The target is an Ig-like domain-containing protein from Nematoda.

Target sequence: MSLAPFFEKAPSIINKPDGSVLFECMCNANPEPTIQWFFKDKELSGDRHVMKIKKMVGKWTCTMIMKNPTLQDQGVYKVVATNKNGTHSVEQHYVQSCTANEVFKTQ

Starting binder sequence: GPKYPFPEGYEDFEYDEEIYELLEKLEKKYRKYGEIDLYQTGKYSADIDIRLGRGRYLLVDVFVKSLEELKESLDEIVKKALELAEKLAKQ

A model of the two together, with the target as the first chain:
């Protein structure tokens, strides 16, 4: 019935063929939660970030597609879910690596 | 790891058995240094997922230009990822 939001795990990252990066996670919640995505504590918005929520059996699929990622997009991402019963979040340090020599080029 | 139902535009890839065995070997080799999971996420890509604690994670998105580069680089990248995770966990 009523359920405060809960993420069991941080978002999965998927590199799409068009170069976009997809963040995907599942949220347990009832009623439907409001989902906010943050990068370095700033809420994401704008044309580069496409955010969606979709009802699944017993859960909500939450996605954020980031277009044209660069090294400057490395850093801390947070997804926050809120409904009338509570709030929950997970944090994820996103780092890109192209070779061993280029591991963690940005700080 | 298991395939997800992906949004439009995502393509499946065939798992490389040699890469799968490498990922399992590296997970076993490095398990004592952290809660680490490795997944092949594309033809030339893999994720290194490390739990930092308190709802925090490090994900290193590895993508290279060939399967051979992935096979040759991944051990060193995992070592560097674990070093970074140790630093981040203390913050």
């Amino acid at each position: 019935m009523s359920l405060a939001p809960f993420f069991e795990k941080a978002p999965s990252i998927i590199n799409k063929p068009d170069g976009s990066v997809l963040f995907e996670c599942m949220c347990n919640a009832n009623p439907e939660p409001t989902i906010q995505w943050f990068f370095k504590d700033k809420e994401l918005s704008g044309d580069r970030h496409v955010m969606k929520i979709k009802k699944m059996v017993g859960k909500w699929t939450c996605t954020m597609i980031m277009k044209n990622p660069t090294l400057q997009d490395q850093g801390v991402y947070k997804v926050v879910a809120t409904n009338k019963n509570g709030t929950h979040s997970v944090e994820q340090h996103y780092v890109q690596s192209c070779t061993a020599n280029e591991v963690f080029k940005t700080q | 790891g298991p395939k997800y139902p992906f949004p439009e535009g995502y393509e499946d890839f065939e798992y490389d058995e040699e890469i799968y065995e490498l990922l399992e070997k590296l997970e076993k080799k490095y398990r004592k240094y952290g809660e680490i999971d490795l997944y092949q996420t594309g033809k030339y890509s893999a994720d290194i997922d490390i739990r930092l604690g308190r709802g925090r994670y490090l994900l290193v998105d590895v993508f290279v230009k060939s399967l051979e580069e992935l096979k040759e680089s991944l051990d060193e990248i995992v070592k560097k990822a674990l070093e970074l995770a140790e630093k981040l966990a203390k913050q």

Every structure and binding outcome here is predicted by computation rather than measured.

## Round 1: R56→K

All told, the R56→K variant is predicted to bind the target about as well as the starting design. On binder strand 3, R56 rests against target E91. Lysine keeps that contact and adds a salt bridge, while binder E8 pairs with target K54 and binder Y57 meets target V90. These additions bring no clear benefit, so the starting sequence remains the working design.

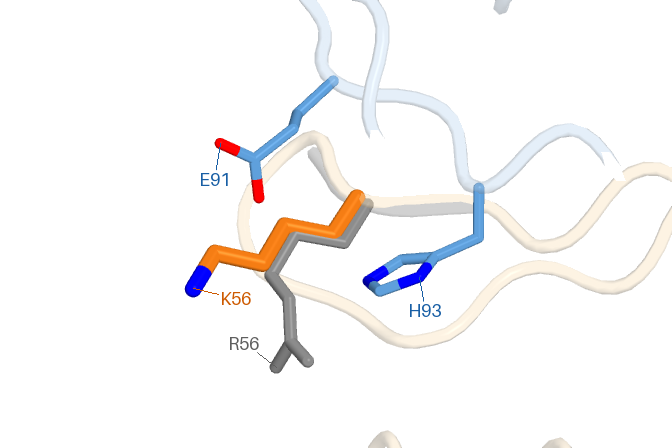
R56→K beside target E91 and H93, with the old side chain gray, the new one orange and target residues blue. Each close-up shows one of several predicted models, with close polar atoms joined by dashes; the text counts only contacts that most of the models share.

## Round 2: R56→H

If you make R56→H in this binder, predicted binding goes down. The variant has no reliable placement on the target, so R56 stays. Histidine is shorter than arginine or lysine and mostly uncharged, which suggests that target E91 is best served by a long, positive neighbor.

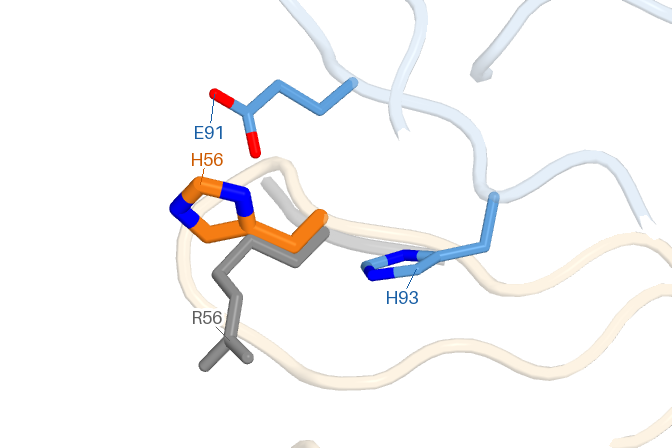
R56→H with target E91 and H93.

## Round 3: P5→Y and L88→N

Relative to the working design, P5→Y with L88→N makes a poorer predicted binder. Binder loop residue P5 has no consistent target contact, whereas L88 on helix 2 lies against target H93. The variant's pose is uncertain. Polar asparagine may spoil the packing that leucine provides, but the mutations are not tested separately, and neither is kept.

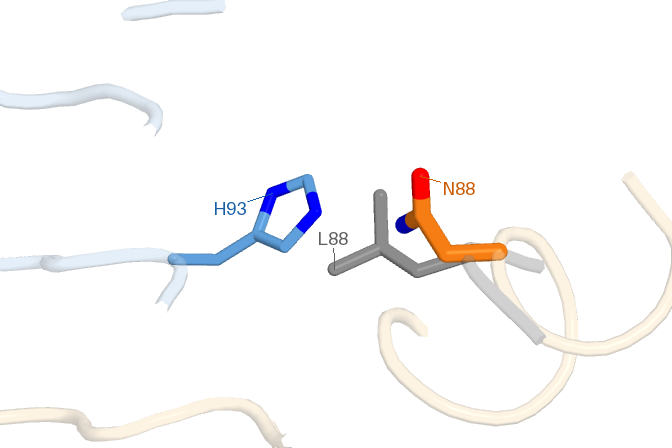
L88→N near target H93, with the variant laid onto the earlier design's pose.

## Round 4: L59→M

For the L59→M variant, predicted affinity falls relative to the working design. Binder L59 sits among target I13, Q92 and Y94, and its backbone hydrogen-bonds to target H93 and V95. With methionine, no dependable complex emerges. The site may prefer compact, branched leucine to a longer, more flexible hydrophobic chain, and L59 is retained.

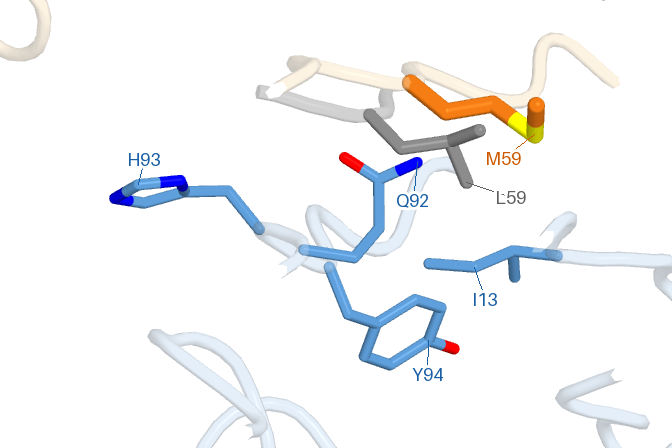
L59→M among target I13, Q92, H93 and Y94.

## Round 5: F63→N

All told, the F63→N variant is predicted to bind more strongly. On binder strand 3, F63 offers only a backbone hydrogen bond to target S97. Asparagine preserves it and also hydrogen-bonds to target N15, so a small amide plausibly suits this polar spot better than an aromatic ring. New packing of binder F6 against target S12 and binder Y57 against target V90 may contribute too. F63→N enters the working design.

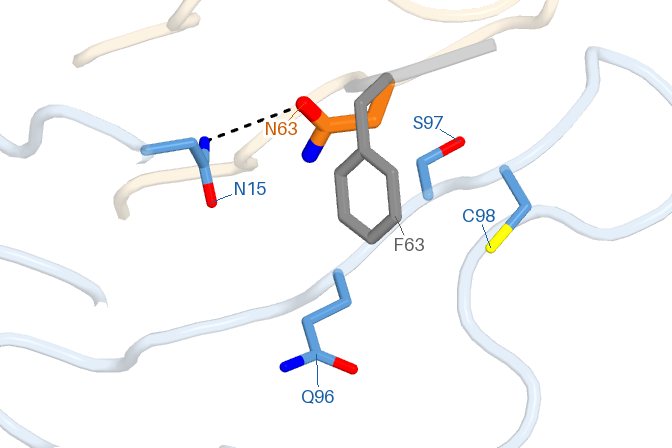
F63→N with target N15, Q96, S97 and C98.

## Round 6: G55→A and L84→V

If you make G55→A and L84→V together, predicted binding drops sharply. Binder G55, in the loop before strand 3, forms a backbone hydrogen bond with target E91, and L84 on binder helix 2 touches target F104. The variant cannot be placed with confidence. Alanine may strain a turn that needs glycine, or valine, shorter and less suited to helices, may pack poorly. Either could be responsible, and both are dropped.

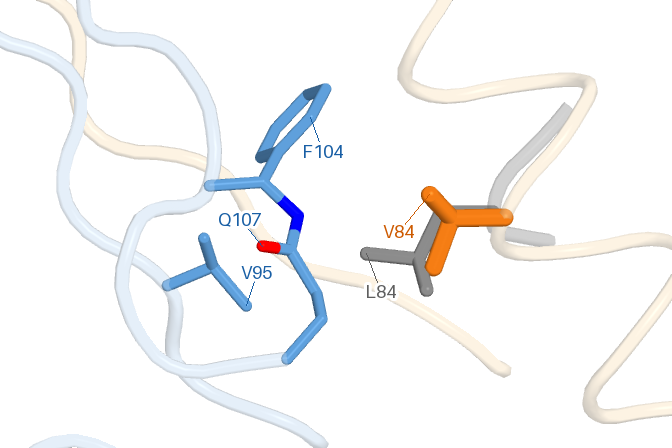
L84→V near target V95, F104 and Q107, with the variant overlaid on the earlier design's pose.

## Round 7: V60→F

Relative to the working design, V60→F is expected to make a far poorer binder. V60 projects from binder strand 3 against target F104, which binder helix 2 also contacts. Phenylalanine yields no convincing bound arrangement, perhaps because its ring crowds this shared space. The mutation is set aside.

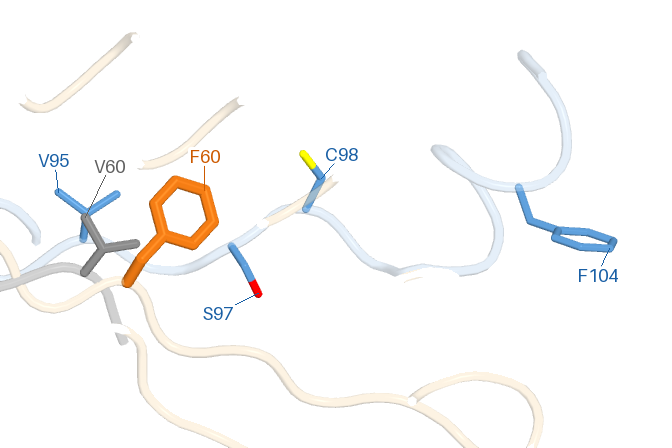
V60→F with target V95, S97, C98 and F104.

## Round 8: V60→T

For the V60→T variant, computed affinity falls far below that of the working design. Threonine is about the size of valine but would bring a hydroxyl toward the ring of target F104, and the modelled complex is again unreliable. Together with round 7, this suggests that binder position 60 needs to be both small and nonpolar. V60 stays.

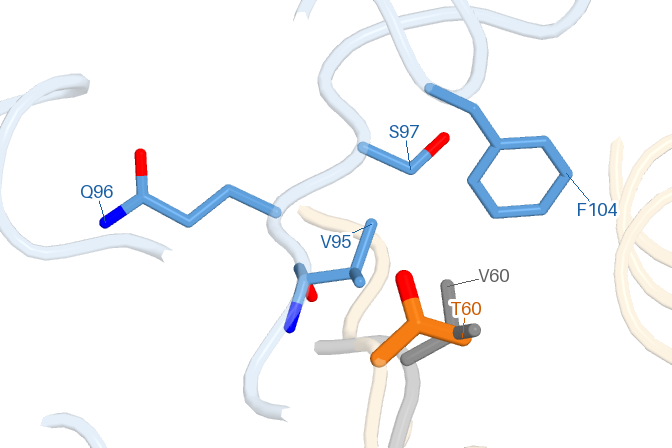
V60→T near target V95, Q96, S97 and F104, with the variant laid onto the earlier design's pose.

## Round 9: V62→S and S73→L

All told, the variant with V62→S and S73→L is predicted to bind much more weakly. V62 on binder strand 3 only grazes target S97, as S73 on binder helix 2 does target A100, and the variant has no trustworthy pose. Such faint contacts do not explain the loss, which might instead reflect disturbed packing within the binder. Neither mutation is kept.

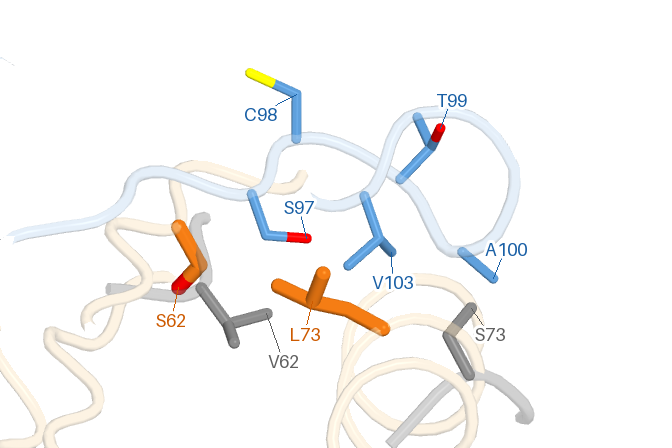
V62→S and S73→L near target S97, T99, A100 and V103, overlaid on the earlier design's pose.

## Round 10: E8→Y

If you make E8→Y in this binder, predicted binding essentially stays put. Binder loop residue E8 lies close to target E24, another negative charge. Tyrosine removes that pairing and leans on target T61. The exchange looks favorable, but the repulsion may cost little in a loop that can move. The working design keeps E8.

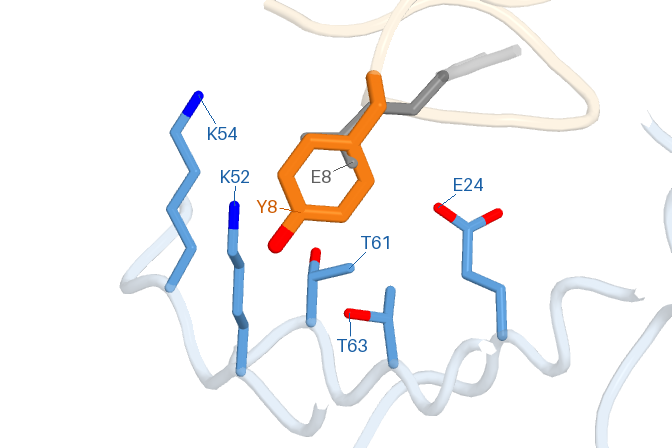
E8→Y with target E24, K52, K54, T61 and T63.

## Round 11: D47→F

Relative to the working design, D47→F makes a much poorer predicted binder. D47 on binder strand 2 just brushes target I13, and the variant finds no well-defined position on the target. Although a hydrophobic ring might seem a good partner for isoleucine, there is probably too little room for it. D47→F is not carried forward.

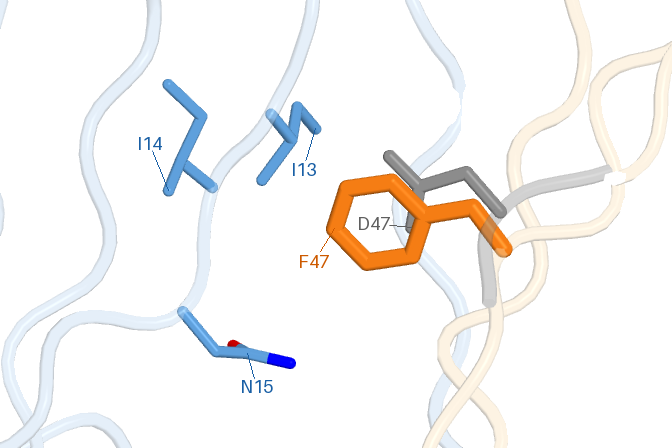
D47→F beside target I13, I14 and N15.

## Round 12: D61→V

For the D61→V variant, predicted affinity falls steeply from that of the working design. Binder D61 hydrogen-bonds to target N15 and Y94, rests against that tyrosine, and pairs through its backbone with target V95 and S97. The variant gives no credible pose. Valine cannot form side-chain hydrogen bonds, a likely reason for the loss, so D61 remains.

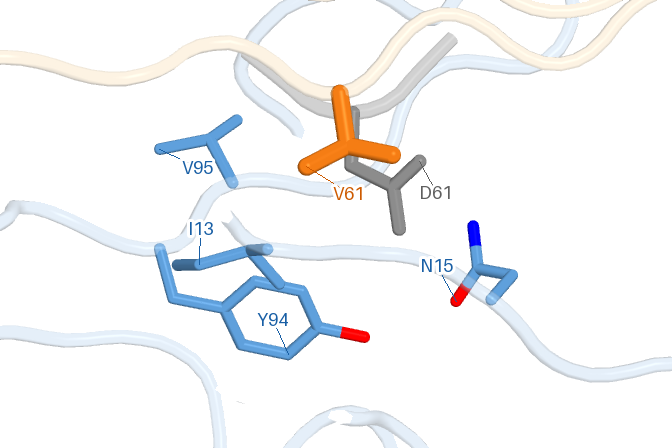
D61→V with target I13, N15, Y94 and V95.

## Round 13: K80→W

All told, the K80→W variant is expected to bind more weakly. On binder helix 2, K80 lies along target V103 and F104. Tryptophan contacts target V95 instead, and binder F6 loses touch with target S12. Lysine's slender hydrocarbon stem seems to fit this patch better than a broad, rigid ring, and K80 is retained.

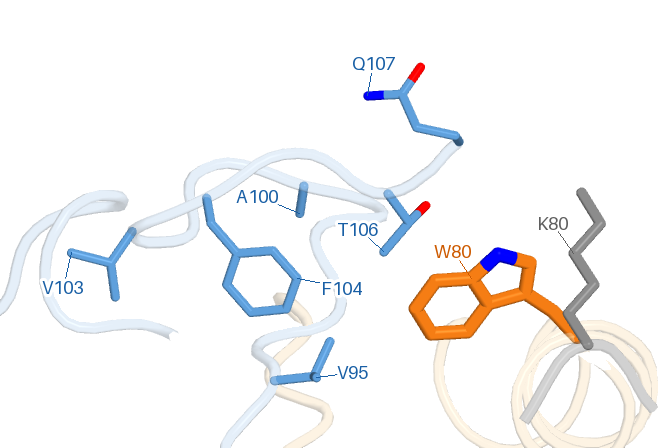
K80→W among target V95, A100, V103 and F104.

## Round 14: N63→M and I77→L

If you make N63→M and I77→L together, computed binding is about unchanged. Methionine at binder position 63 gives up the hydrogen bonds to target N15 and S97 and simply packs against N15. On binder helix 2, position 77 shifts its contact from target V103 to A100, while binder D47 gains a hydrogen bond to the backbone of target I13. Gains may offset losses, so the bonds made by N63 do not appear indispensable. The working design keeps N63 and I77.

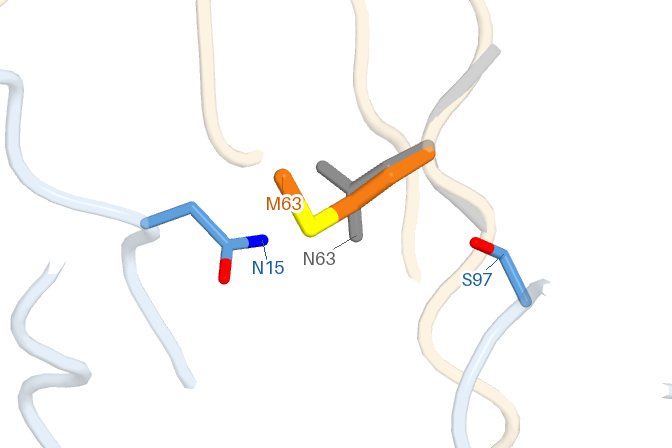
N63→M with target N15 and S97.

## Round 15: P7→I and L52→I

Relative to the working design, P7→I with L52→I makes a better predicted binder. Binder loop residue P7 hardly reaches target E24, whereas I7 hydrogen-bonds to it through the backbone and packs against target M26. Replacing proline frees a backbone NH and loosens the loop, which could explain this. Position 52 on binder strand 2 only skims target H93 before and after, and binder D47 gains a hydrogen bond to the backbone of target I13. The contacts change more at position 7, but neither mutation is isolated. Both join the working design.

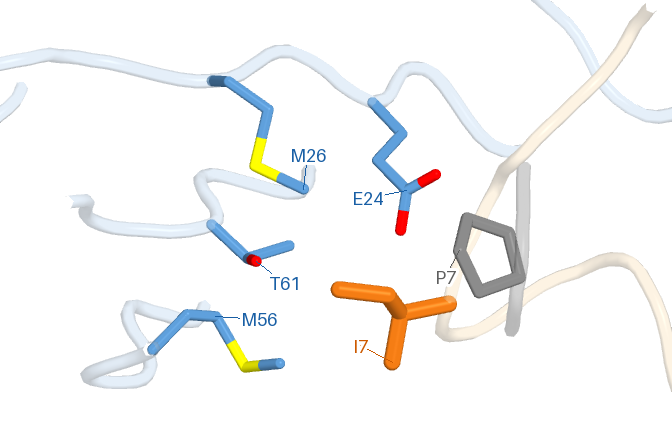
P7→I with target E24, M26, M56 and T61.

## Round 16: D47→S

For the D47→S variant, predicted affinity rises far above that of the working design. Binder position 47 trades its hydrogen bond to the backbone of target I13 for packing against that residue. Binder T41 now hydrogen-bonds to target N15, binder S45 rests on the same asparagine, and binder D61 reaches target I13. Given the result with phenylalanine in round 11, a small, uncharged side chain probably lets binder strands 1 and 2 settle closer to the target. D47→S is kept.

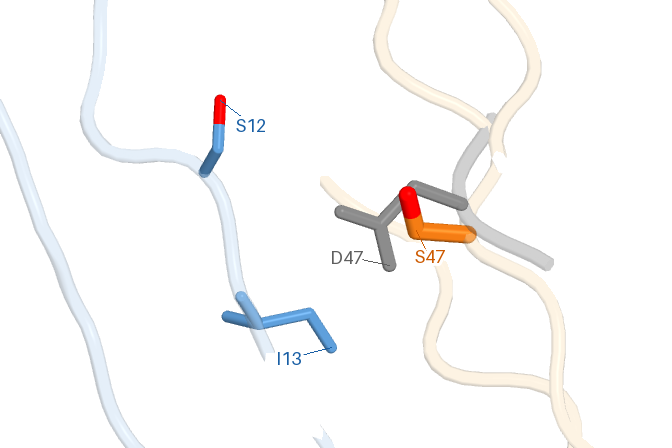
D47→S beside target S12 and I13.

## The final design

The best design overall carries P7→I, D47→S, L52→I and F63→N. It is predicted to bind far better than the starting design, and its interface is modelled with confidence.

Final binder sequence: GPKYPFIEGYEDFEYDEEIYELLEKLEKKYRKYGEIDLYQTGKYSASIDIRIGRGRYLLVDVNVKSLEELKESLDEIVKKALELAEKLAKQ

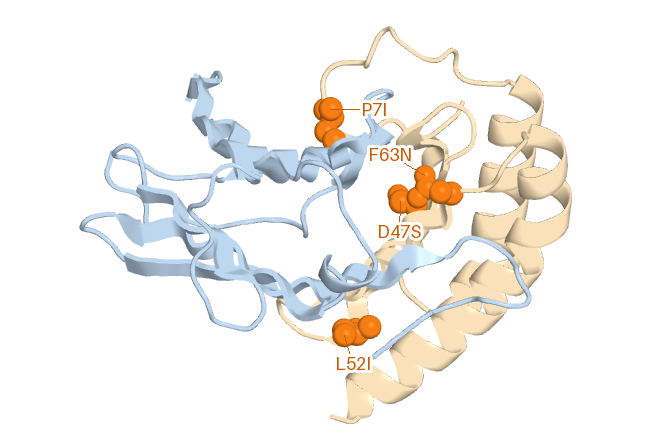
The whole final complex, with the target pale blue, the binder pale orange and side chains that differ from the start as orange spheres.

## What this target wants from a binder

The predictions favor a binder whose strand 3 pairs with the target strand from E91 to S97, using the backbones of binder G55, Y57, L59, D61 and N63. Along that binder strand, they prefer arginine or lysine at 56 beside target E91, leucine at 59, small nonpolar valine at 60 against target F104, and aspartate at 61 to bond with target N15 and Y94. Asparagine is favored over phenylalanine at 63, although its bond to target N15 is absent from the final model.

Binder helix 2 covers target A100, V103, F104 and H93 with the aliphatic parts of E76, I77, K80, L84 and L88. Elsewhere, binder I7 ends up against target S12, I13, I14, L22 and E24. A small serine at binder position 47, facing target I13, gives the largest predicted gain.

The predictions disfavor bulky aromatics at binder positions 47, 60 and 80, histidine at 56, methionine at 59, a hydroxyl at 60 and valine at 61. Binder G55, V62, L84 and L88 are reasonable to preserve, though the evidence for each comes only from paired mutations.